Mutating a minibinder against Legionella ribosome-binding factor A

The starting design is a 63-residue minibinder, two helices joined by a loop, set against ribosome-binding factor A from Legionella pneumophila. All structures and changes in binding described here come from computation, and none from measurement.

Target: MSNNFKRTDRIAEMIQRKLALIIPQEIKDPRLKGFVTISAVKVAADLGHAKIYFTVLNEDKSVVTNILNGAASYLRSALARSITLRTVPQLHFIYDESIEYGQRLSRLIDEVNPPDSSSDDNN

Starting design: MKKLIELLKELKKFRKKVRRRYRNARKSPFPDKGSIKAYKKLLKKLNKWERKLRKKIKKAKKQ

Here is the predicted structure of the unmutated complex.
């Protein structure tokens, strides 16, 4: 399985592992009280940018997003000392909205009733 | 029927994404048990919602 990874997928896994260690060691902002969990990393094909998807529990997602993106250049530098790449991508931290989207999807499912039996409209 | 089938397709796509994110969160060297539990709970809900949606589709076919 690992032998079939694309190069960007391997870089994404490395970034995820390293950032999970780097963030708690380097980010000392007292507003960040809990652990930041990295749930996905997407690296651009040109390796110039990486989207870092994260979640936090019981914390203000906007505040945490601002903390992480405000420190993105610093975290990139720390990441560069930790990995051997010709180009280390710029980091963009994005809150993982999966739980909130799941709640919206649940509401949509509850609101949708079986359609009328207007079968000739469909085929 | 089109709305129900499209919603089922969207739910299945979303569940695939959530499964990937759950796996990634579990691979973390500092796994946050709270986040992992939240993803697991969401996966259980998605399975339940799929069953509900399939019942609605079944009713639509039997009219």
């Amino acid at each position: 399985m690992s032998n079939n990874f694309k190069r960007t997928d391997r870089i994404a896994e490395m970034i995820q592992r390293k950032l999970a260690l780097i963030i708690p060691q380097e980010i000392k902002d007292p507003r960040l009280k809990g652990f930041v969990t990295i749930s996905a990393v997407k690296v651009a094909a040109d390796l110039g940018h990486a989207k870092i998807y994260f979640t936090v529990l019981n914390e203000d997602k906007s505040v945490v997003t601002n903390i992480l993106n405000g420190a993105a250049s610093y975290l990139r530098s720390a990441l560069a000392r930790s990995i051997t790449l010709r180009t280390v991508p710029q980091l963009h931290f994005i809150y993982d909205e999966s739980i909130e989207y799941g709640q919206r999807l649940s509401r949509l499912i509850d609101e949708v009733n079986p359609p009328d039996s207007s079968s000739d409209d469909n085929n | 029927m089109k709305k129900l089938i499209e919603l089922l397709k969207e739910l299945k796509k979303f569940r695939k994404k959530v499964r990937r994110r759950y796996r990634n969160a579990r691979k973390s060297p500092f796994p946050d048990k709270g986040s992992i539990k939240a993803y697991k709970k969401l996966l259980k809900k998605l399975n339940k919602w799929e069953r509900k949606l399939r019942k609605k589709i079944k009713k639509a076919k039997k009219q």

Both binder helices lie along the target helix that begins at Ser98. The binder's Leu4, Leu7, Leu11 and Phe14 meet it from the first helix, and Leu42, Trp49 and Leu53 from the second. Nearer the loop, the binder faces the target's strands, with Ser35 against the target's Thr37, while its Arg21 and Tyr39 make polar contacts with the target's Asp96. Each mutant is compared with the parent sequence, meaning the best design so far, and every mutation is in the binder.

1. Tell me whether Gly34→Tyr affects how the binder binds the target. It seems to: predicted binding weakens. Gly34, in the second helix, only grazes the target's Leu57. The mutant cannot be placed on the target with confidence, so the tyrosine's contacts are unknown, though a large ring may not fit where there was no side chain.

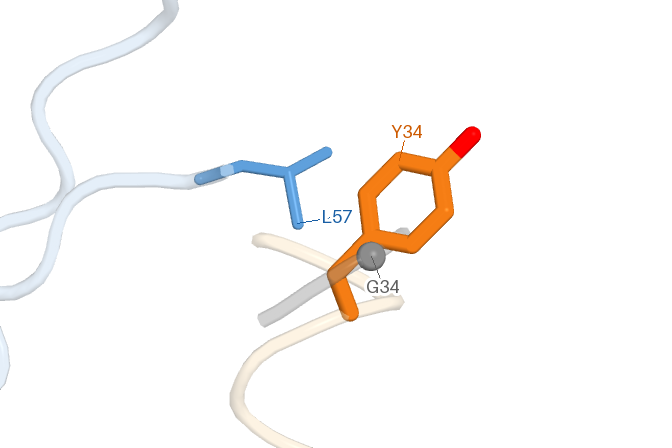
Gly34→Tyr beside the target's Leu57, with the old residue in gray, the new one in orange and the target in blue. Each close-up shows one of several predicted models, with close polar atoms joined by dashes; the text counts only contacts that most of the models share.

2. Does Pro29→Ala + Leu42→Gly improve binding to the target? No, it is predicted to make binding worse. Pro29 in the loop brushes the target's Arg17, and Leu42 in the second helix rests on the target's Ser98 and Ile99. No reliable pose emerges for the mutant. Glycine gives up a hydrophobic contact and alanine may loosen the loop, but their effects cannot be separated.

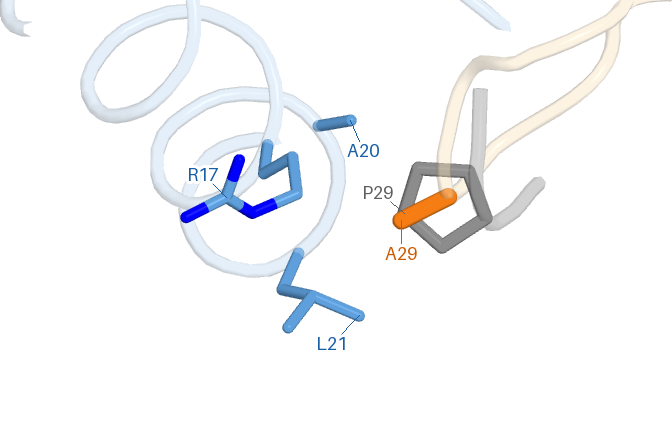
Pro29→Ala near the target's Arg17, Ala20 and Leu21, with the mutant laid onto the parent's pose.

3. If the binder carried Ser35→Val, would its binding to the target get stronger? Yes, it is predicted to. Ser35, early in the second helix, touches only the target's Thr37, whereas valine also reaches Thr55 and Leu57. Its branched, nonpolar side chain probably covers this patch better, outweighing the loss of Leu7's contact with the target's Ile109 and Tyr39's hydrogen bond to the target's Ser39. Val35 joins the parent sequence.

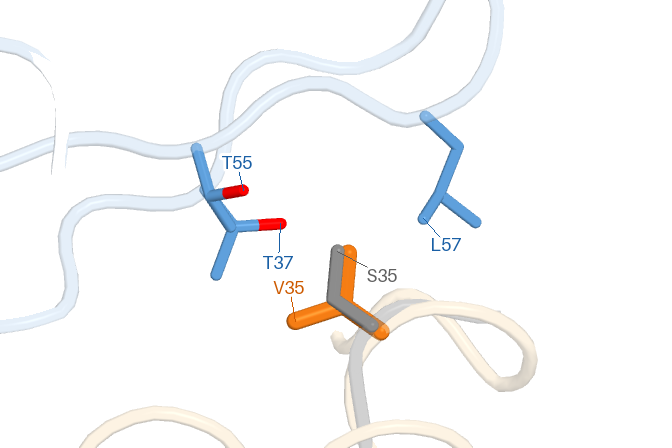
Ser35→Val with the target's Thr37, Thr55 and Leu57.

4. Does Leu4→Gly + Pro29→Tyr leave binding unchanged? No, computed binding goes down. Glycine gives up Leu4's contact with the target's Val112. In this parent Pro29 lies against the target's Arg17, Ala20 and Leu21, of which tyrosine keeps only Leu21. The binder's Phe30 gains the target's Phe35, but Lys27 loses a salt bridge to the target's Glu13, and Lys56 a hydrogen bond. Either mutation could be responsible.

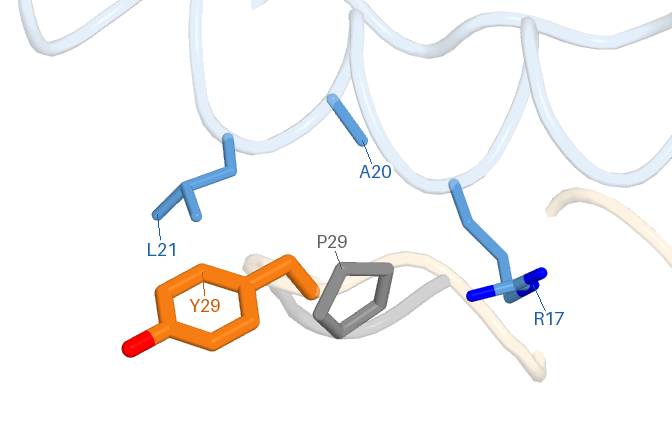
Pro29→Tyr with the target's Arg17, Ala20 and Leu21.

5. Tell me whether Lys56→Arg affects how the binder binds the target. It doesn't appear to, as predicted binding is about the same. Late in the second helix, Lys56 hydrogen-bonds to the target's backbone at Ile109 and Val112 and touches Pro114. Arginine bonds to the target's Asn113 instead, and the salt bridge from the binder's Lys52 to the target's Asp110 disappears. This looks like an even exchange of polar contacts, and lysine stays.

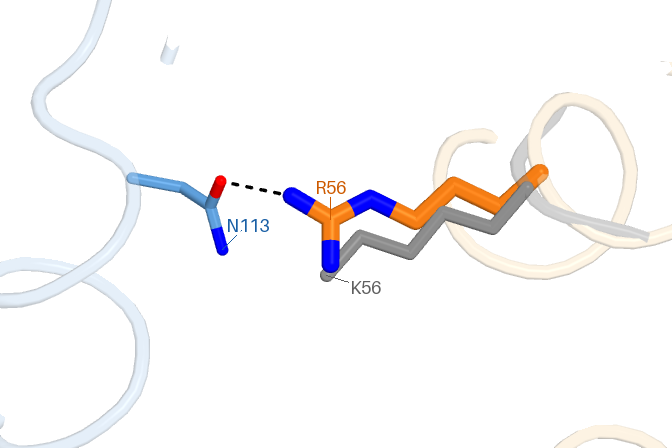
Lys56→Arg beside the target's Asn113, with the old binder laid onto the new pose.

6. Does Val35→Ala improve binding to the target? No, it is predicted to make binding far worse, and the pose becomes uncertain. Alanine lacks the two methyl branches with which valine meets the target's Thr37, Thr55 and Leu57. Since both serine and alanine trail valine, the patch seems to need enough nonpolar bulk to fill it.

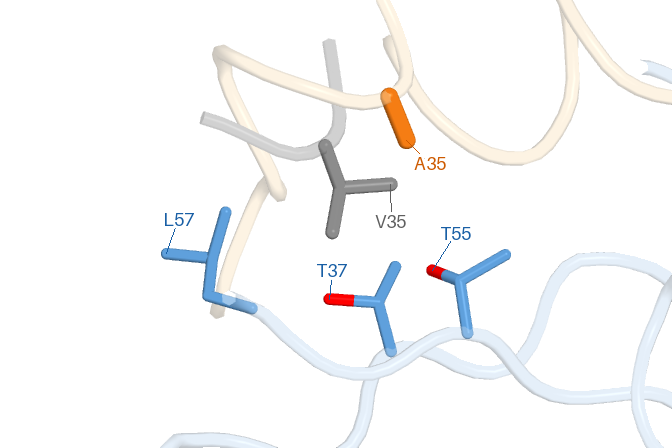
Val35→Ala with the target's Thr37, Thr55 and Leu57.

7. If the binder carried Leu7→Phe + Lys62→Glu, would its binding get stronger? No, predicted binding stays about the same. Leu7 sits against the target's Leu108 and Val112, while phenylalanine only skims Leu108. Position 62 has no lasting target contact with either charge. The binder's Ala38 gains the target's Ile99, but Glu10, Lys27 and Lys52 each lose a polar contact. These losses do not show in the outcome, and the parent is kept.

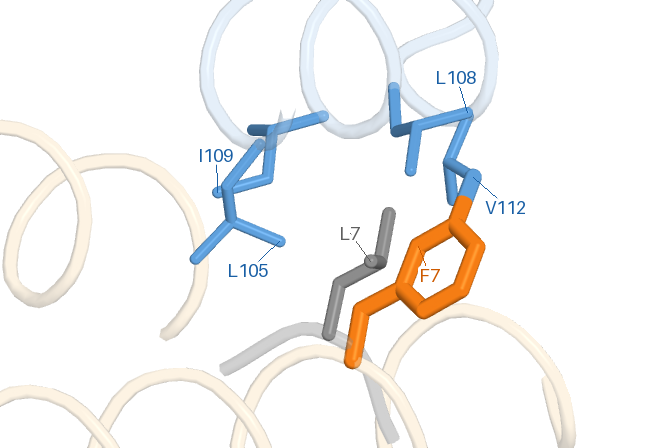
Leu7→Phe among the target's Leu105, Leu108, Ile109 and Val112.

8. Does Leu42→Phe + Lys59→Ser leave binding unchanged? No, predicted binding falls sharply. In the parent, Leu42 presses on the target's Ile99, and Lys59, near the binder's end, just reaches the target's tail from Asp116 to Ser118. The mutant has no dependable pose. Crowding by the ring is plausible, but this pair alone cannot establish the cause.

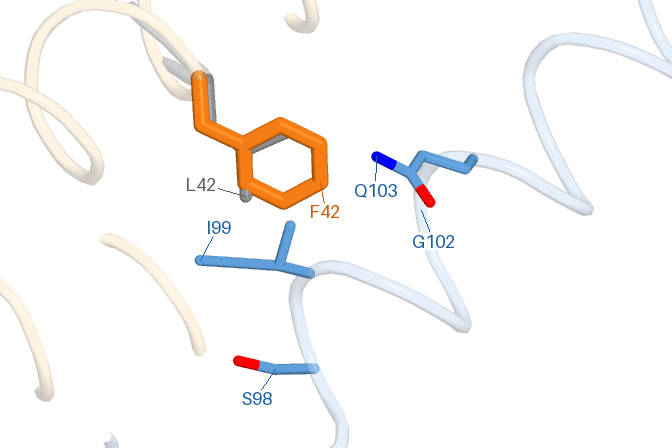
Leu42→Phe with the target's Ser98, Ile99, Gly102 and Gln103.

9. Tell me whether Tyr39→Trp affects how the binder binds the target. It seems to: modelled binding weakens. Tyr39, in the second helix, touches the target's Ser39 and hydrogen-bonds to its Asp96. Tryptophan lies against Asp96 and Ser98 without that bond. Elsewhere Leu7 regains the target's Ile109 and Lys27 loses its salt bridge. The double ring may be too bulky here, though the contacts do not settle it.

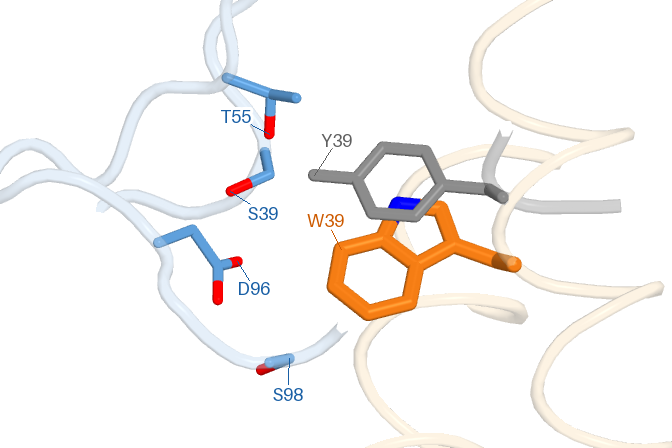
Tyr39→Trp with the target's Ser39, Thr55, Asp96 and Ser98.

10. Does Trp49→Asp improve binding to the target? Yes, and the predicted gain is large. Midway along the second helix, Trp49 covers the target's Gly102, Ser106 and Ile109. Aspartate still touches the last two and adds a hydrogen bond to Ser106. A small polar group may suit this spot better than a big ring. The contacts do not fully explain the size of the gain, since aspartate sits near the target's like-charged Asp110 and Lys27's salt bridge is lost. Asp49 is carried forward alongside Val35.

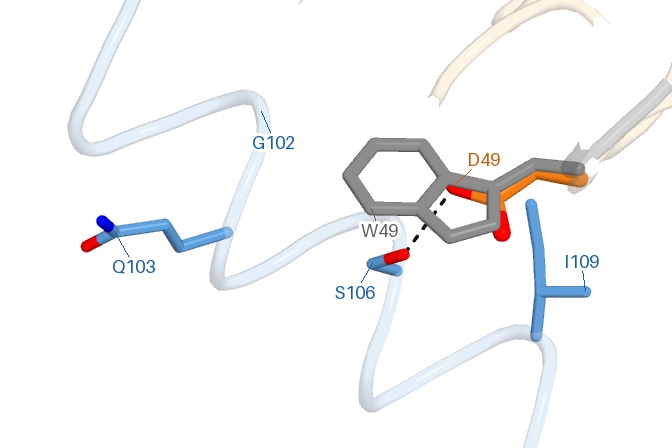
Trp49→Asp with the target's Gly102, Gln103, Ser106 and Ile109.

11. If the binder carried Lys3→Glu + Leu4→Pro, would its binding get stronger? No, it is expected to stay about the same. Neither residue at position 3 holds a steady contact with the target. Proline drops Leu4's contact with the target's Val112, and Lys56 loses its bond to the backbone of the target's Ile109. The start of the first helix appears to contribute little, and neither mutation is kept.

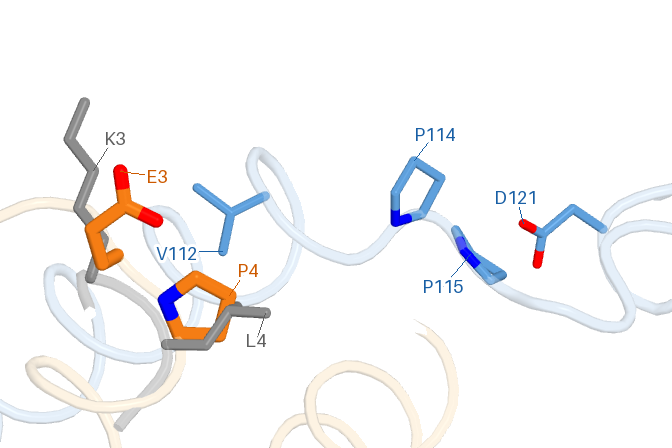
Lys3→Glu + Leu4→Pro near the target's Val112, Pro114 and Pro115.

12. Does Phe30→Asp leave binding unchanged? Yes, roughly, in the prediction. Phe30 in the loop leans on the target's Leu21, while aspartate finds no consistent partner. That hydrophobic contact is probably peripheral, leaving a charged replacement free to face water. The parent keeps Phe30.

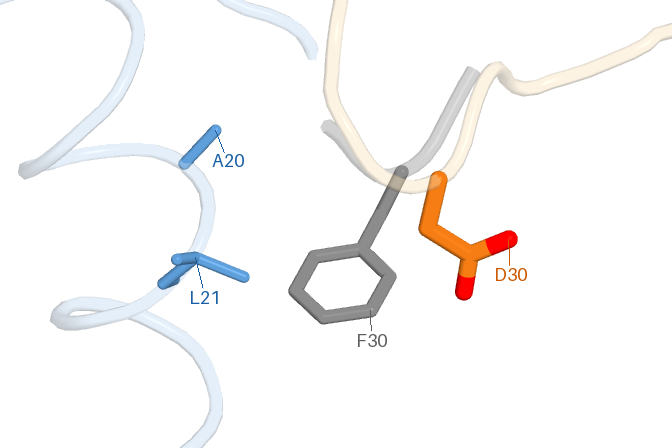
Phe30→Asp near the target's Ala20 and Leu21.

13. Tell me whether Leu42→Phe alone affects how the binder binds the target. It seems to: predicted binding weakens greatly. Phenylalanine keeps leucine's contacts with the target's Ser98 and Ile99 and adds Gly102. Meanwhile the binder's Leu11 gains the target's Ile109, and Arg21 comes away from the target's Tyr53. Extra contact need not mean a better fit, and the rigid ring may shift the binder on the target helix. This mutation could also account for the drop in mutant 8.

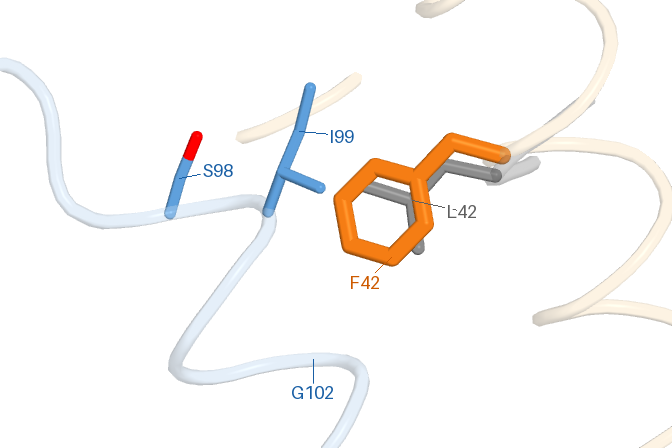
Leu42→Phe with the target's Ser98, Ile99 and Gly102.

14. Does Leu7→Met improve binding to the target? No, the prediction is roughly neutral. Methionine retains leucine's contacts with the target's Leu108 and Val112 and extends to Ile109. Together with the phenylalanine mutant, this suggests that the site accepts several hydrophobic shapes without rewarding the extra reach. Leu7 remains.

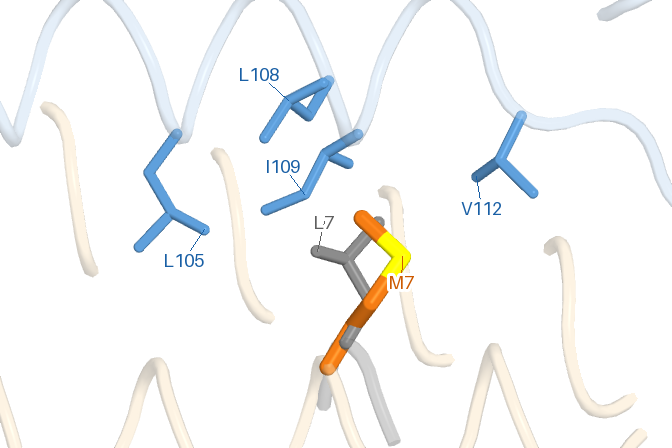
Leu7→Met among the target's Leu105, Leu108, Ile109 and Val112.

15. If the binder carried Arg21→Ser + Asp49→Tyr, would its binding get stronger? No, it is predicted to weaken greatly instead. From the first helix, Arg21 stretches across the target's Ser39, Ala40 and Tyr53 and forms a salt bridge with Asp96. Serine reaches only Ser39. Tyr49 keeps aspartate's contacts, including the bond to the target's Ser106, and Pro29 slips off the target's Arg17. Losing the arginine is a likely cost, but so is returning a large ring to position 49, and the two cannot be told apart.

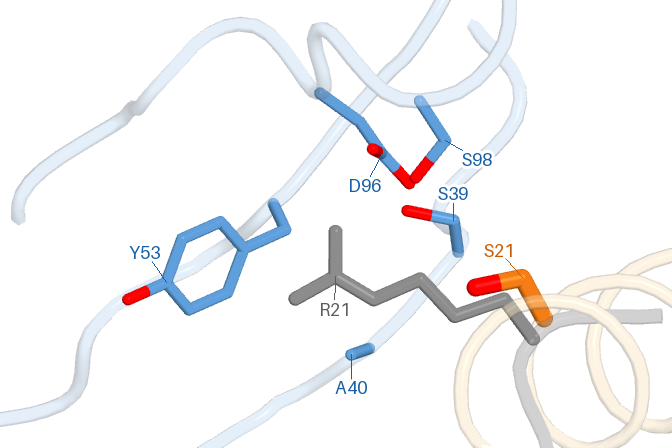
Arg21→Ser with the target's Ser39, Ala40, Tyr53 and Asp96.

16. Does Ala25→Val + Tyr39→Phe leave binding unchanged? No, predicted binding goes up. Ala25, late in the first helix, hardly meets the target's Thr37, whereas valine settles against both Thr37 and Ser39. Phe39 gives up tyrosine's hydrogen bond to the target's Asp96 and rests on Ser98, so that bond appears dispensable. Better nonpolar packing may explain the gain, though neither mutation can be credited alone. Both are kept.

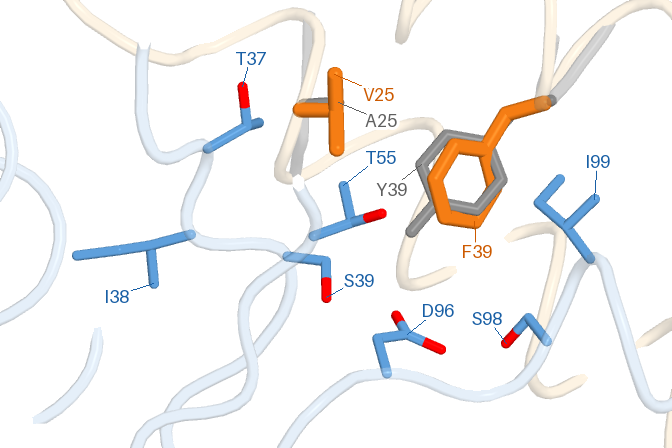
Ala25→Val + Tyr39→Phe with the target's Thr37, Ser39, Asp96 and Ser98.

This last mutant is the best design overall. It carries Ala25→Val + Ser35→Val + Tyr39→Phe + Trp49→Asp, has a confidently modelled interface, and is predicted to bind far better than the starting design.

Final design: MKKLIELLKELKKFRKKVRRRYRNVRKSPFPDKGVIKAFKKLLKKLNKDERKLRKKIKKAKKQ

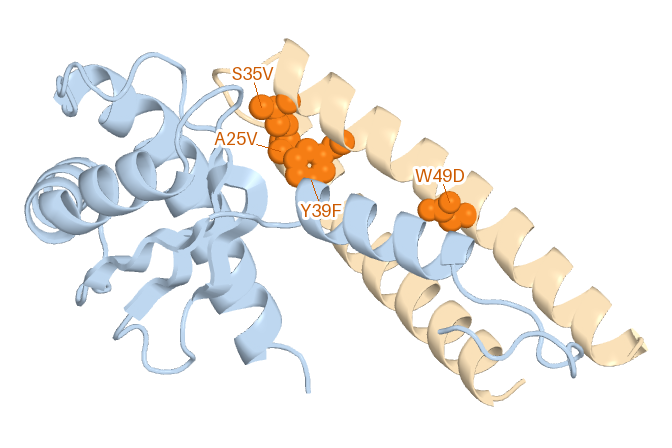
The whole final complex, with the target in pale blue, the binder in pale orange and the side chains that differ from the start as orange spheres.

What does this target want from a binder? The predictions favor closely fitted side chains on its strands and along the helix that follows Asp96. The clearest preferences are valine at binder position 35, against the target's Thr37, Thr55 and Leu57; leucine at 42, against Ser98 and Ile99; and the small, polar aspartate at 49, bonded to Ser106. Val25 and Phe39 are favored as a pair. Arg21, with its salt bridge to the target's Asp96, and Pro29 look worth keeping, though each was changed only alongside another residue. The binder's Leu11, Phe14 and Leu53 also line the interface but are untested.

The predictions disfavor tyrosine at binder position 34, alanine or serine at 35, tryptophan at 39 or 49, and phenylalanine at 42. Positions 3, 4, 7, 30, 56 and 62 seem more forgiving, each accepting a mutation with little predicted effect. Above all, they argue against adding a large ring simply to touch more of the target.